User: Which surface of the IS3/IS911 family transposase from Betaproteobacteria does this antibody Fv cover?

Target: MMNNKPTSGRRQRRVHSPEFKAKVALAALREDKTLAELSQQYALHPTQITEWKRQLLEYAADGCMTSS

Starting Fv: VH: QVQLKQSGPGLVQPSQSLSITCTVSGFDLSLYIIHWVRQSPGKGLEWLGLIFIIGTTHYSPAFISRLSISEDNSKSQVFFKMNSLQADDTAIYFCARTPPFSPNRAMIYWGQGTSVTVSS VL: DIVMTQSQKFMSTTVGDRVSITCKASQNINNYLAWYQQKPGQSPKLLIYSASNRHTGVPDRFTGSGSGTDFTLTISNMQSEDLADYFCQQQYRRSLYTFGGGTKLEIK

Predicted starting complex, target first:
Amino acid sequence: MMNNKPTSGRRQRRVHSPEFKAKVALAALREDKTLAELSQQYALHPTQITEWKRQLLEYAADGCMTSS
Amino acid sequence: QVQLKQSGPGLVQPSQSLSITCTVSGFDLSLYIIHWVRQSPGKGLEWLGLIFIIGTTHYSPAFISRLSISEDNSKSQVFFKMNSLQADDTAIYFCARTPPFSPNRAMIYWGQGTSVTVSS
Amino acid sequence: DIVMTQSQKFMSTTVGDRVSITCKASQNINNYLAWYQQKPGQSPKLLIYSASNRHTGVPDRFTGSGSGTDFTLTISNMQSEDLADYFCQQQYRRSLYTFGGGTKLEIK
């Protein structure tokens, strides 16, 4: 079972790969699963999933980067 | 290991179409962005367009009227088609990969290039 | 369009020298700039991303600096294998990348 506490001493210290972010954002875009289900499946906070989905949609719409 | 391999068309007659296939391996094409770039002595490196991970395309304004980029993820292939070629379209054409969610937006992986000569 | 200018088309150098190649953007691009090396008959190879970060495997004699509109690639202790063309590229707009015109390093 996944450890809910970061082992490196800080919350969210790991950097997720671009490929993983893309996979999660695509899963969120399909809406086959709820945000809560995706959060549990990928061990991510729902806010992170929502942010990656937003970034993907912005890129698709105008090719501009995430605003932040 | 990541590879992008390009078909090699060579010679094209004026006003005809150019088609190049970029076949990728070592990564899931559906999760990455493929760009097309050409290089000529007179114009240097020119970015032509991209296909985004959800199939959306963006084209350079200079090429939007005659450029089409498509993909078949089941074959790990990206297709480049440019219509109405003229002599100044003579160049080496490259495909290149970038990730959609990285502070590193650079083109790390490139195809080997396809040398295209437009002559009558 | 964001125009990228490399004012030196050719630069003469010798092994052991320190060489600085400049690139100027027509508008602020923050740090969204890459440097590429290209040798005859090869595809471009990434050297520097995000203005100053060396790509994996790039020797530490290659240093990128600058932000905003003025960028520099510096090669310290120039080696013979560093003779190549060098291109900057802005990546501020993900849907419209543009390249500098290139700088060719030559032996004096």

Expert: The modelled site is a largely helical patch and an adjoining loop, mixing nonpolar and charged side chains. All structures and binding effects here are predictions, and none is measured. Numbering is sequential along each chain, with antibody residues marked heavy or light. Each step is compared with the parent sequence, the best design so far.

User: What does heavy Phe52 to Trp do?

Expert: The starting Fv cannot be placed reliably on the target, so this CDR-H2 residue has no known contacts. The substitution is predicted to destabilize the complex. Placement stays uncertain, though the larger ring may be harder to accommodate.

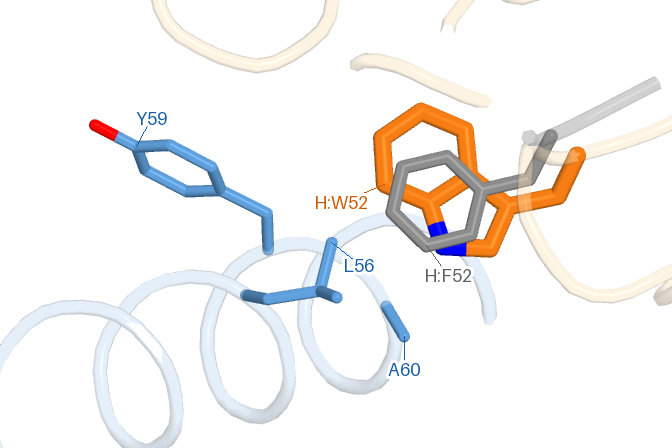
Heavy Phe52 to Trp, with the old side chain gray, the new one orange, and target Leu56, Tyr59 and Ala60 blue. Throughout, dashed lines are the polar contacts of just the one model drawn; some don't hold up in repeat predictions, and the text doesn't count them.

User: And heavy Leu50 to Ile, also in CDR-H2?

Expert: The leucine's partners are likewise unknown. The prediction is a less stable complex. Isoleucine branches closer to the backbone, but no dependable contacts explain the loss.

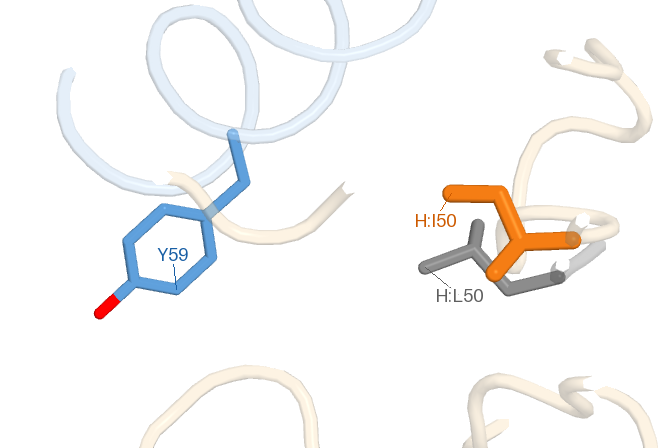
Heavy Leu50 to Ile, with target Tyr59.

User: What about heavy Ile33 to Arg?

Expert: This CDR-H1 isoleucine has no assignable contacts. Arginine is predicted to destabilize the complex. The pose remains unsettled; a long, charged side chain may be a poor replacement for a compact, nonpolar one.

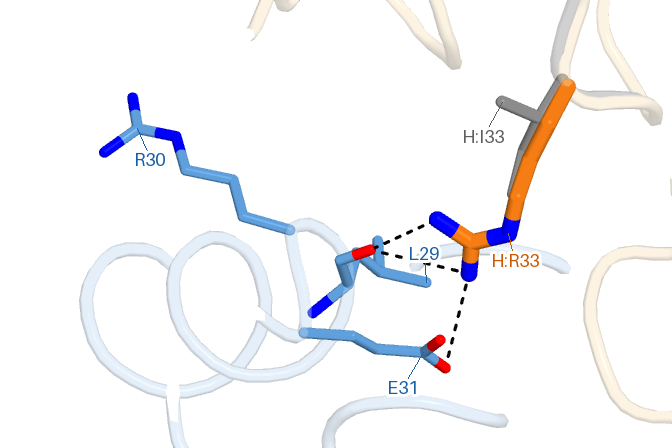
Heavy Ile33 to Arg, with the old binder overlaid on the new pose near target Leu29, Arg30 and Glu31.

User: Next door, heavy Tyr32 to Arg?

Expert: What the tyrosine touches is unclear. Destabilization is predicted, again without a trustworthy pose. Either losing the ring or adding a charge could be responsible.

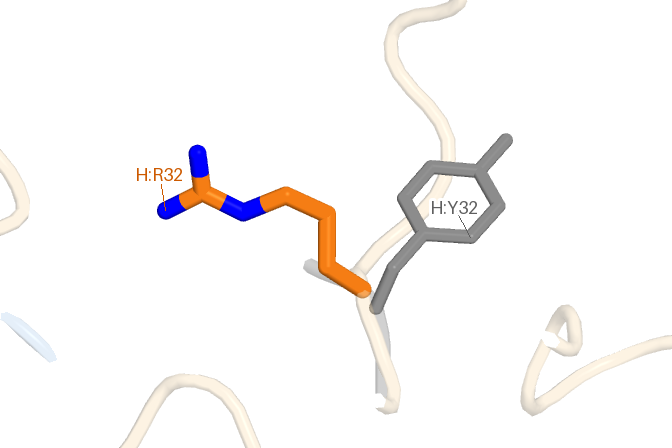
Heavy Tyr32 to Arg, with the old binder overlaid on the new pose and no target residue close enough to draw.

User: How does heavy Leu31 to Arg fare?

Expert: This CDR-H1 leucine also lacks established partners. Replacing it is predicted to destabilize the complex. Arginine's contacts are just as uncertain, so lost nonpolar packing is only a guess.

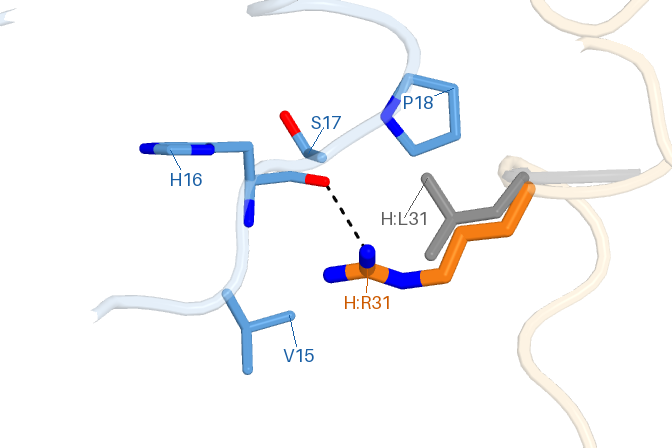
Heavy Leu31 to Arg, with the old binder overlaid on the new pose near target Val15, His16, Ser17 and Pro18.

User: What happens with heavy Tyr32 to Asn?

Expert: The tyrosine's surroundings are still undefined. Asparagine is predicted to destabilize the complex, and the pose stays unresolved. Since charged and neutral replacements both lose ground, the ring itself may matter.

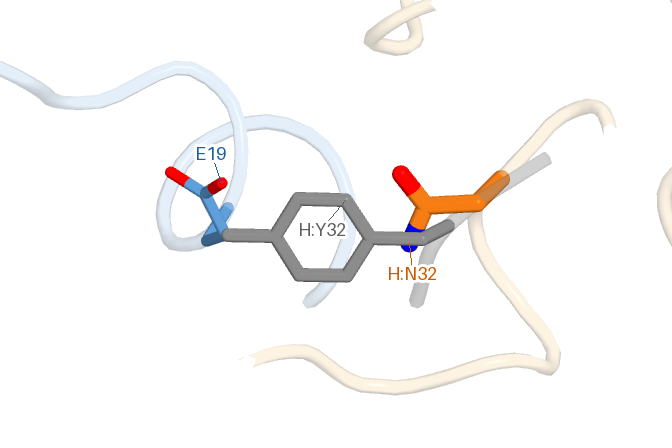
Heavy Tyr32 to Asn, with target Glu19.

User: And heavy Ile53 to Val, in CDR-H2?

Expert: The isoleucine has no reliable contacts in the parent sequence. Predicted stability is essentially unchanged, so isoleucine stays. Valine rests against target Leu26 and Leu56, suggesting a nonpolar spot that accepts either size.

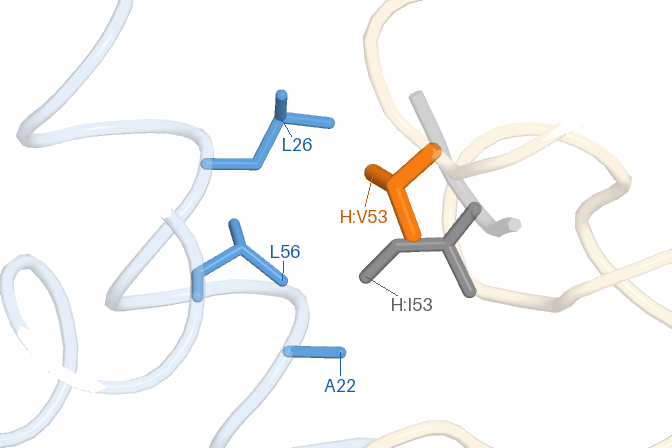
Heavy Ile53 to Val, with target Ala22, Leu26 and Leu56.

User: What about heavy Phe52 to Tyr?

Expert: The phenylalanine's partners remain undetermined. Tyrosine is predicted neither to stabilize nor to destabilize the complex, and is not kept. No firm pose emerges, but this position seems to tolerate a single ring better than tryptophan's fused pair.

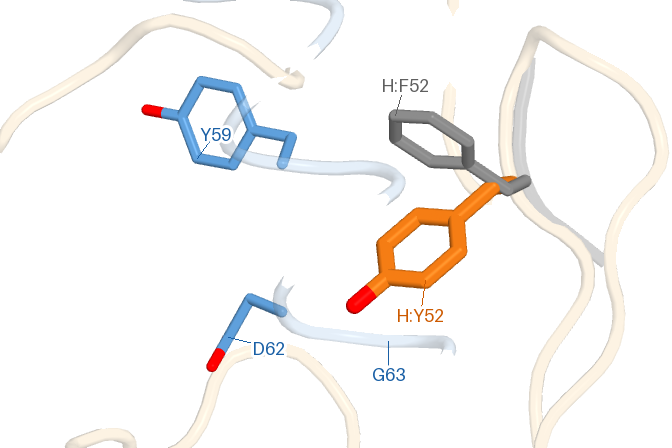
Heavy Phe52 to Tyr, with the old binder overlaid on the new pose near target Tyr59, Asp62 and Gly63.

User: And heavy His58 to Phe?

Expert: Contacts for this CDR-H2 histidine cannot be assigned. The complex is predicted to be about as stable as before, with no dependable pose to explain why. The starting Fv remains the parent sequence.

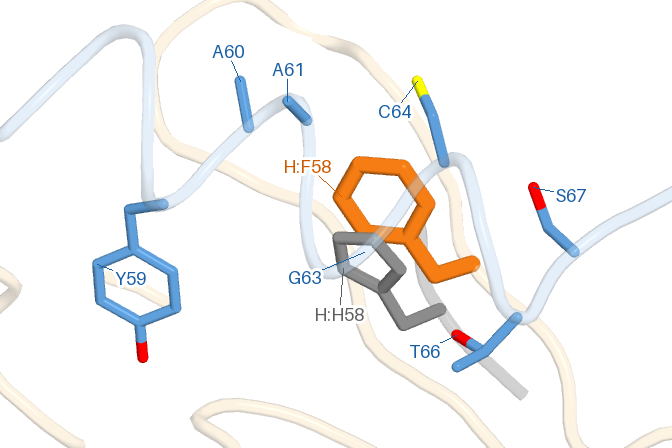
Heavy His58 to Phe, with target residues including Tyr59, Ala60, Gly63 and Cys64.

User: What does heavy Ser102 to Asp do?

Expert: The serine, in CDR-H3, has no known partner. This substitution is predicted to stabilize the complex and enters the parent sequence. Aspartate lies against target Pro18. Negative charges often suit the start of a helix, which may apply here, although no hydrogen bond or salt bridge confirms it.

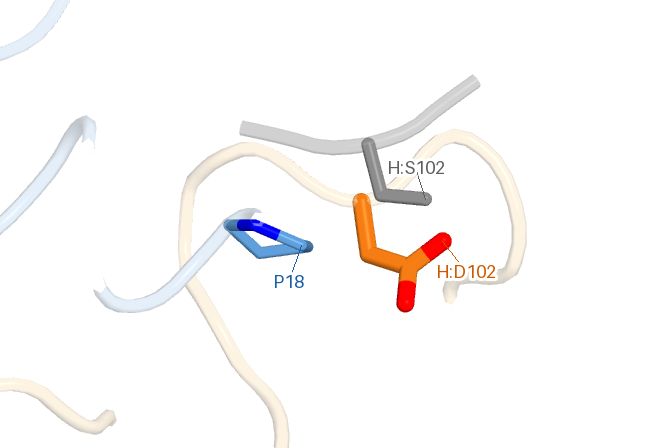
Heavy Ser102 to Asp, with target Pro18.

User: In CDR-L3, what about light Arg93 to Gly?

Expert: The arginine only grazes target Gly63. Predicted stability holds level, and arginine stays. Glycine brushes target Cys64, heavy Ile53 gains contact with target Leu26, and heavy His58 gains a hydrogen bond to the target Gly63 backbone. Light Arg94, however, loses its packing against target Tyr59, so the changes may cancel.

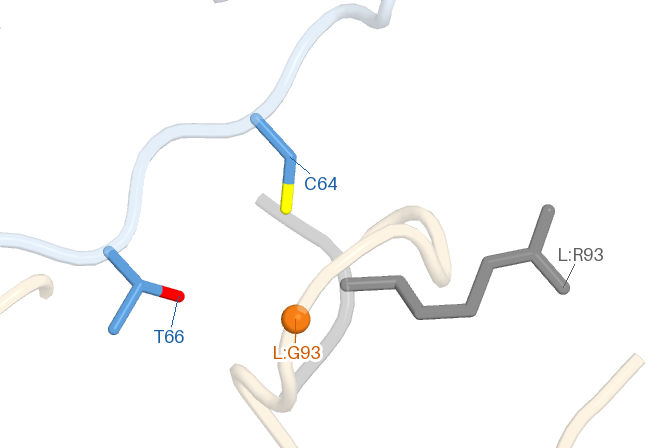
Light Arg93 to Gly, with the old binder overlaid on the new pose near target Cys64 and Thr66.

User: And heavy Ile54 to Asp?

Expert: This CDR-H2 isoleucine sits against target Ala60. Aspartate is predicted to destabilize the complex severely and is dropped. The Fv can no longer be placed reliably, perhaps because burying a charge against this nonpolar surface is costly.

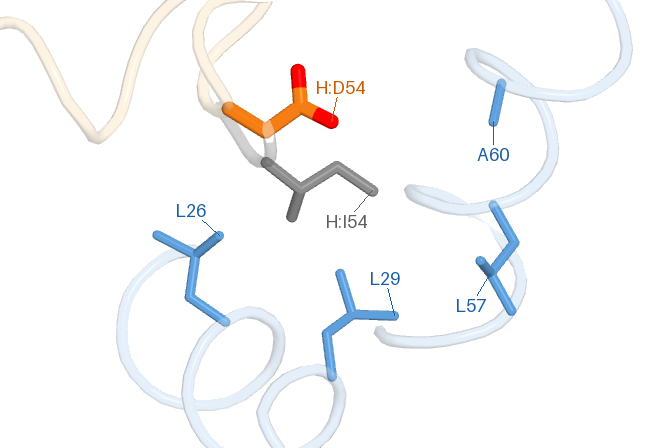
Heavy Ile54 to Asp, with target Leu26, Leu29, Leu57 and Ala60.

User: And heavy Ile54 to Thr?

Expert: The step starts from the same contact with target Ala60. Threonine is predicted to stabilize the complex and is carried forward. It meets target Leu56, while heavy Ile53 gains packing against target Ala22 and Leu26, and light Arg93 forms a salt bridge with target Asp62. A smaller branched residue may let the loop settle without aspartate's charge penalty.

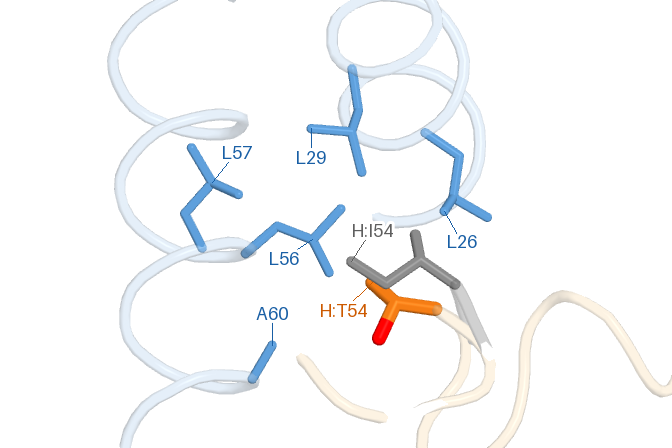
Heavy Ile54 to Thr, with target Leu26, Leu29, Leu56, Leu57 and Ala60.

User: How does heavy Pro100 to Val fare?

Expert: This CDR-H3 proline makes only glancing contact with target Ala22 and Tyr59. A more stable complex is predicted, so valine joins the parent sequence. It presses against target Tyr59, while heavy Pro99 loses its packing with target Pro18. Fuller contact with the aromatic ring probably outweighs that loss.

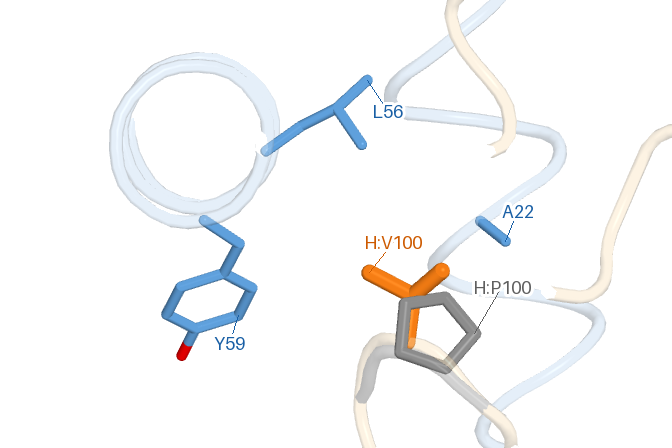
Heavy Pro100 to Val, with target Ala22, Leu56 and Tyr59.

User: What about light Arg94 to Gln?

Expert: This CDR-L3 arginine leans on target Tyr59 and makes a backbone hydrogen bond to target Asp62. Little change in stability is predicted, and arginine is retained. Glutamine merely skims target Gly63 and Cys64; the contacts do not explain why the loss costs so little.

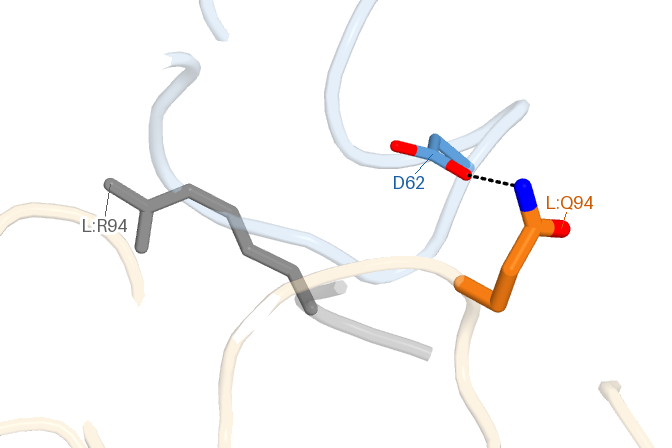
Light Arg94 to Gln, with the old binder overlaid on the new pose near target Asp62.

User: Which design is best overall?

Expert: It combines heavy Ser102 to Asp, heavy Ile54 to Thr and heavy Pro100 to Val. Together they are predicted to stabilize the complex greatly relative to the start, with moderate confidence in the modelled interface.

Final Fv: VH: QVQLKQSGPGLVQPSQSLSITCTVSGFDLSLYIIHWVRQSPGKGLEWLGLIFITGTTHYSPAFISRLSISEDNSKSQVFFKMNSLQADDTAIYFCARTPVFDPNRAMIYWGQGTSVTVSS VL: DIVMTQSQKFMSTTVGDRVSITCKASQNINNYLAWYQQKPGQSPKLLIYSASNRHTGVPDRFTGSGSGTDFTLTISNMQSEDLADYFCQQQYRRSLYTFGGGTKLEIK

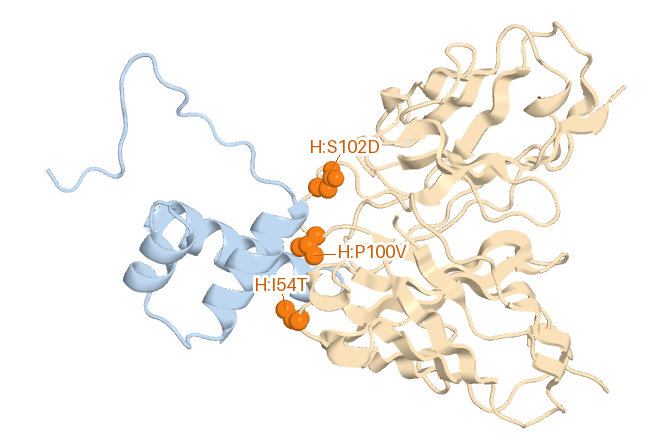
The final complex, with the target pale blue, the binder pale orange, and side chains that differ from the start as orange spheres.

User: What does this target want from a binder?

Expert: The predictions favor aromatic and compact nonpolar side chains over its helices. Heavy Phe101, never varied, reaches most widely, touching target residues that include Pro18, Ala22, Trp52, Leu56 and Tyr59. Heavy Phe52 covers target Leu56, Tyr59 and Ala60, and a single ring suits that position. Nearby, branched, uncharged residues fare best: Ile or Val at heavy 53, Thr at heavy 54 and Val at heavy 100.

At one edge, the predictions favor heavy Asp102 against target Pro18, with heavy Leu31 and Tyr32 against target Glu19. At the other, heavy His58 hydrogen-bonds to the backbone of target Ala60, and light Ser95 to that of target Asp62 and Gly63. Heavy His58, light Arg93 and light Arg94 each tolerate the one replacement tried.

The predictions argue most strongly against Asp at heavy 54. They also disfavor Arg at heavy 31 through 33, Asn at heavy 32, Ile at heavy 50 and Trp at heavy 52, although those comparisons lack a reliable pose.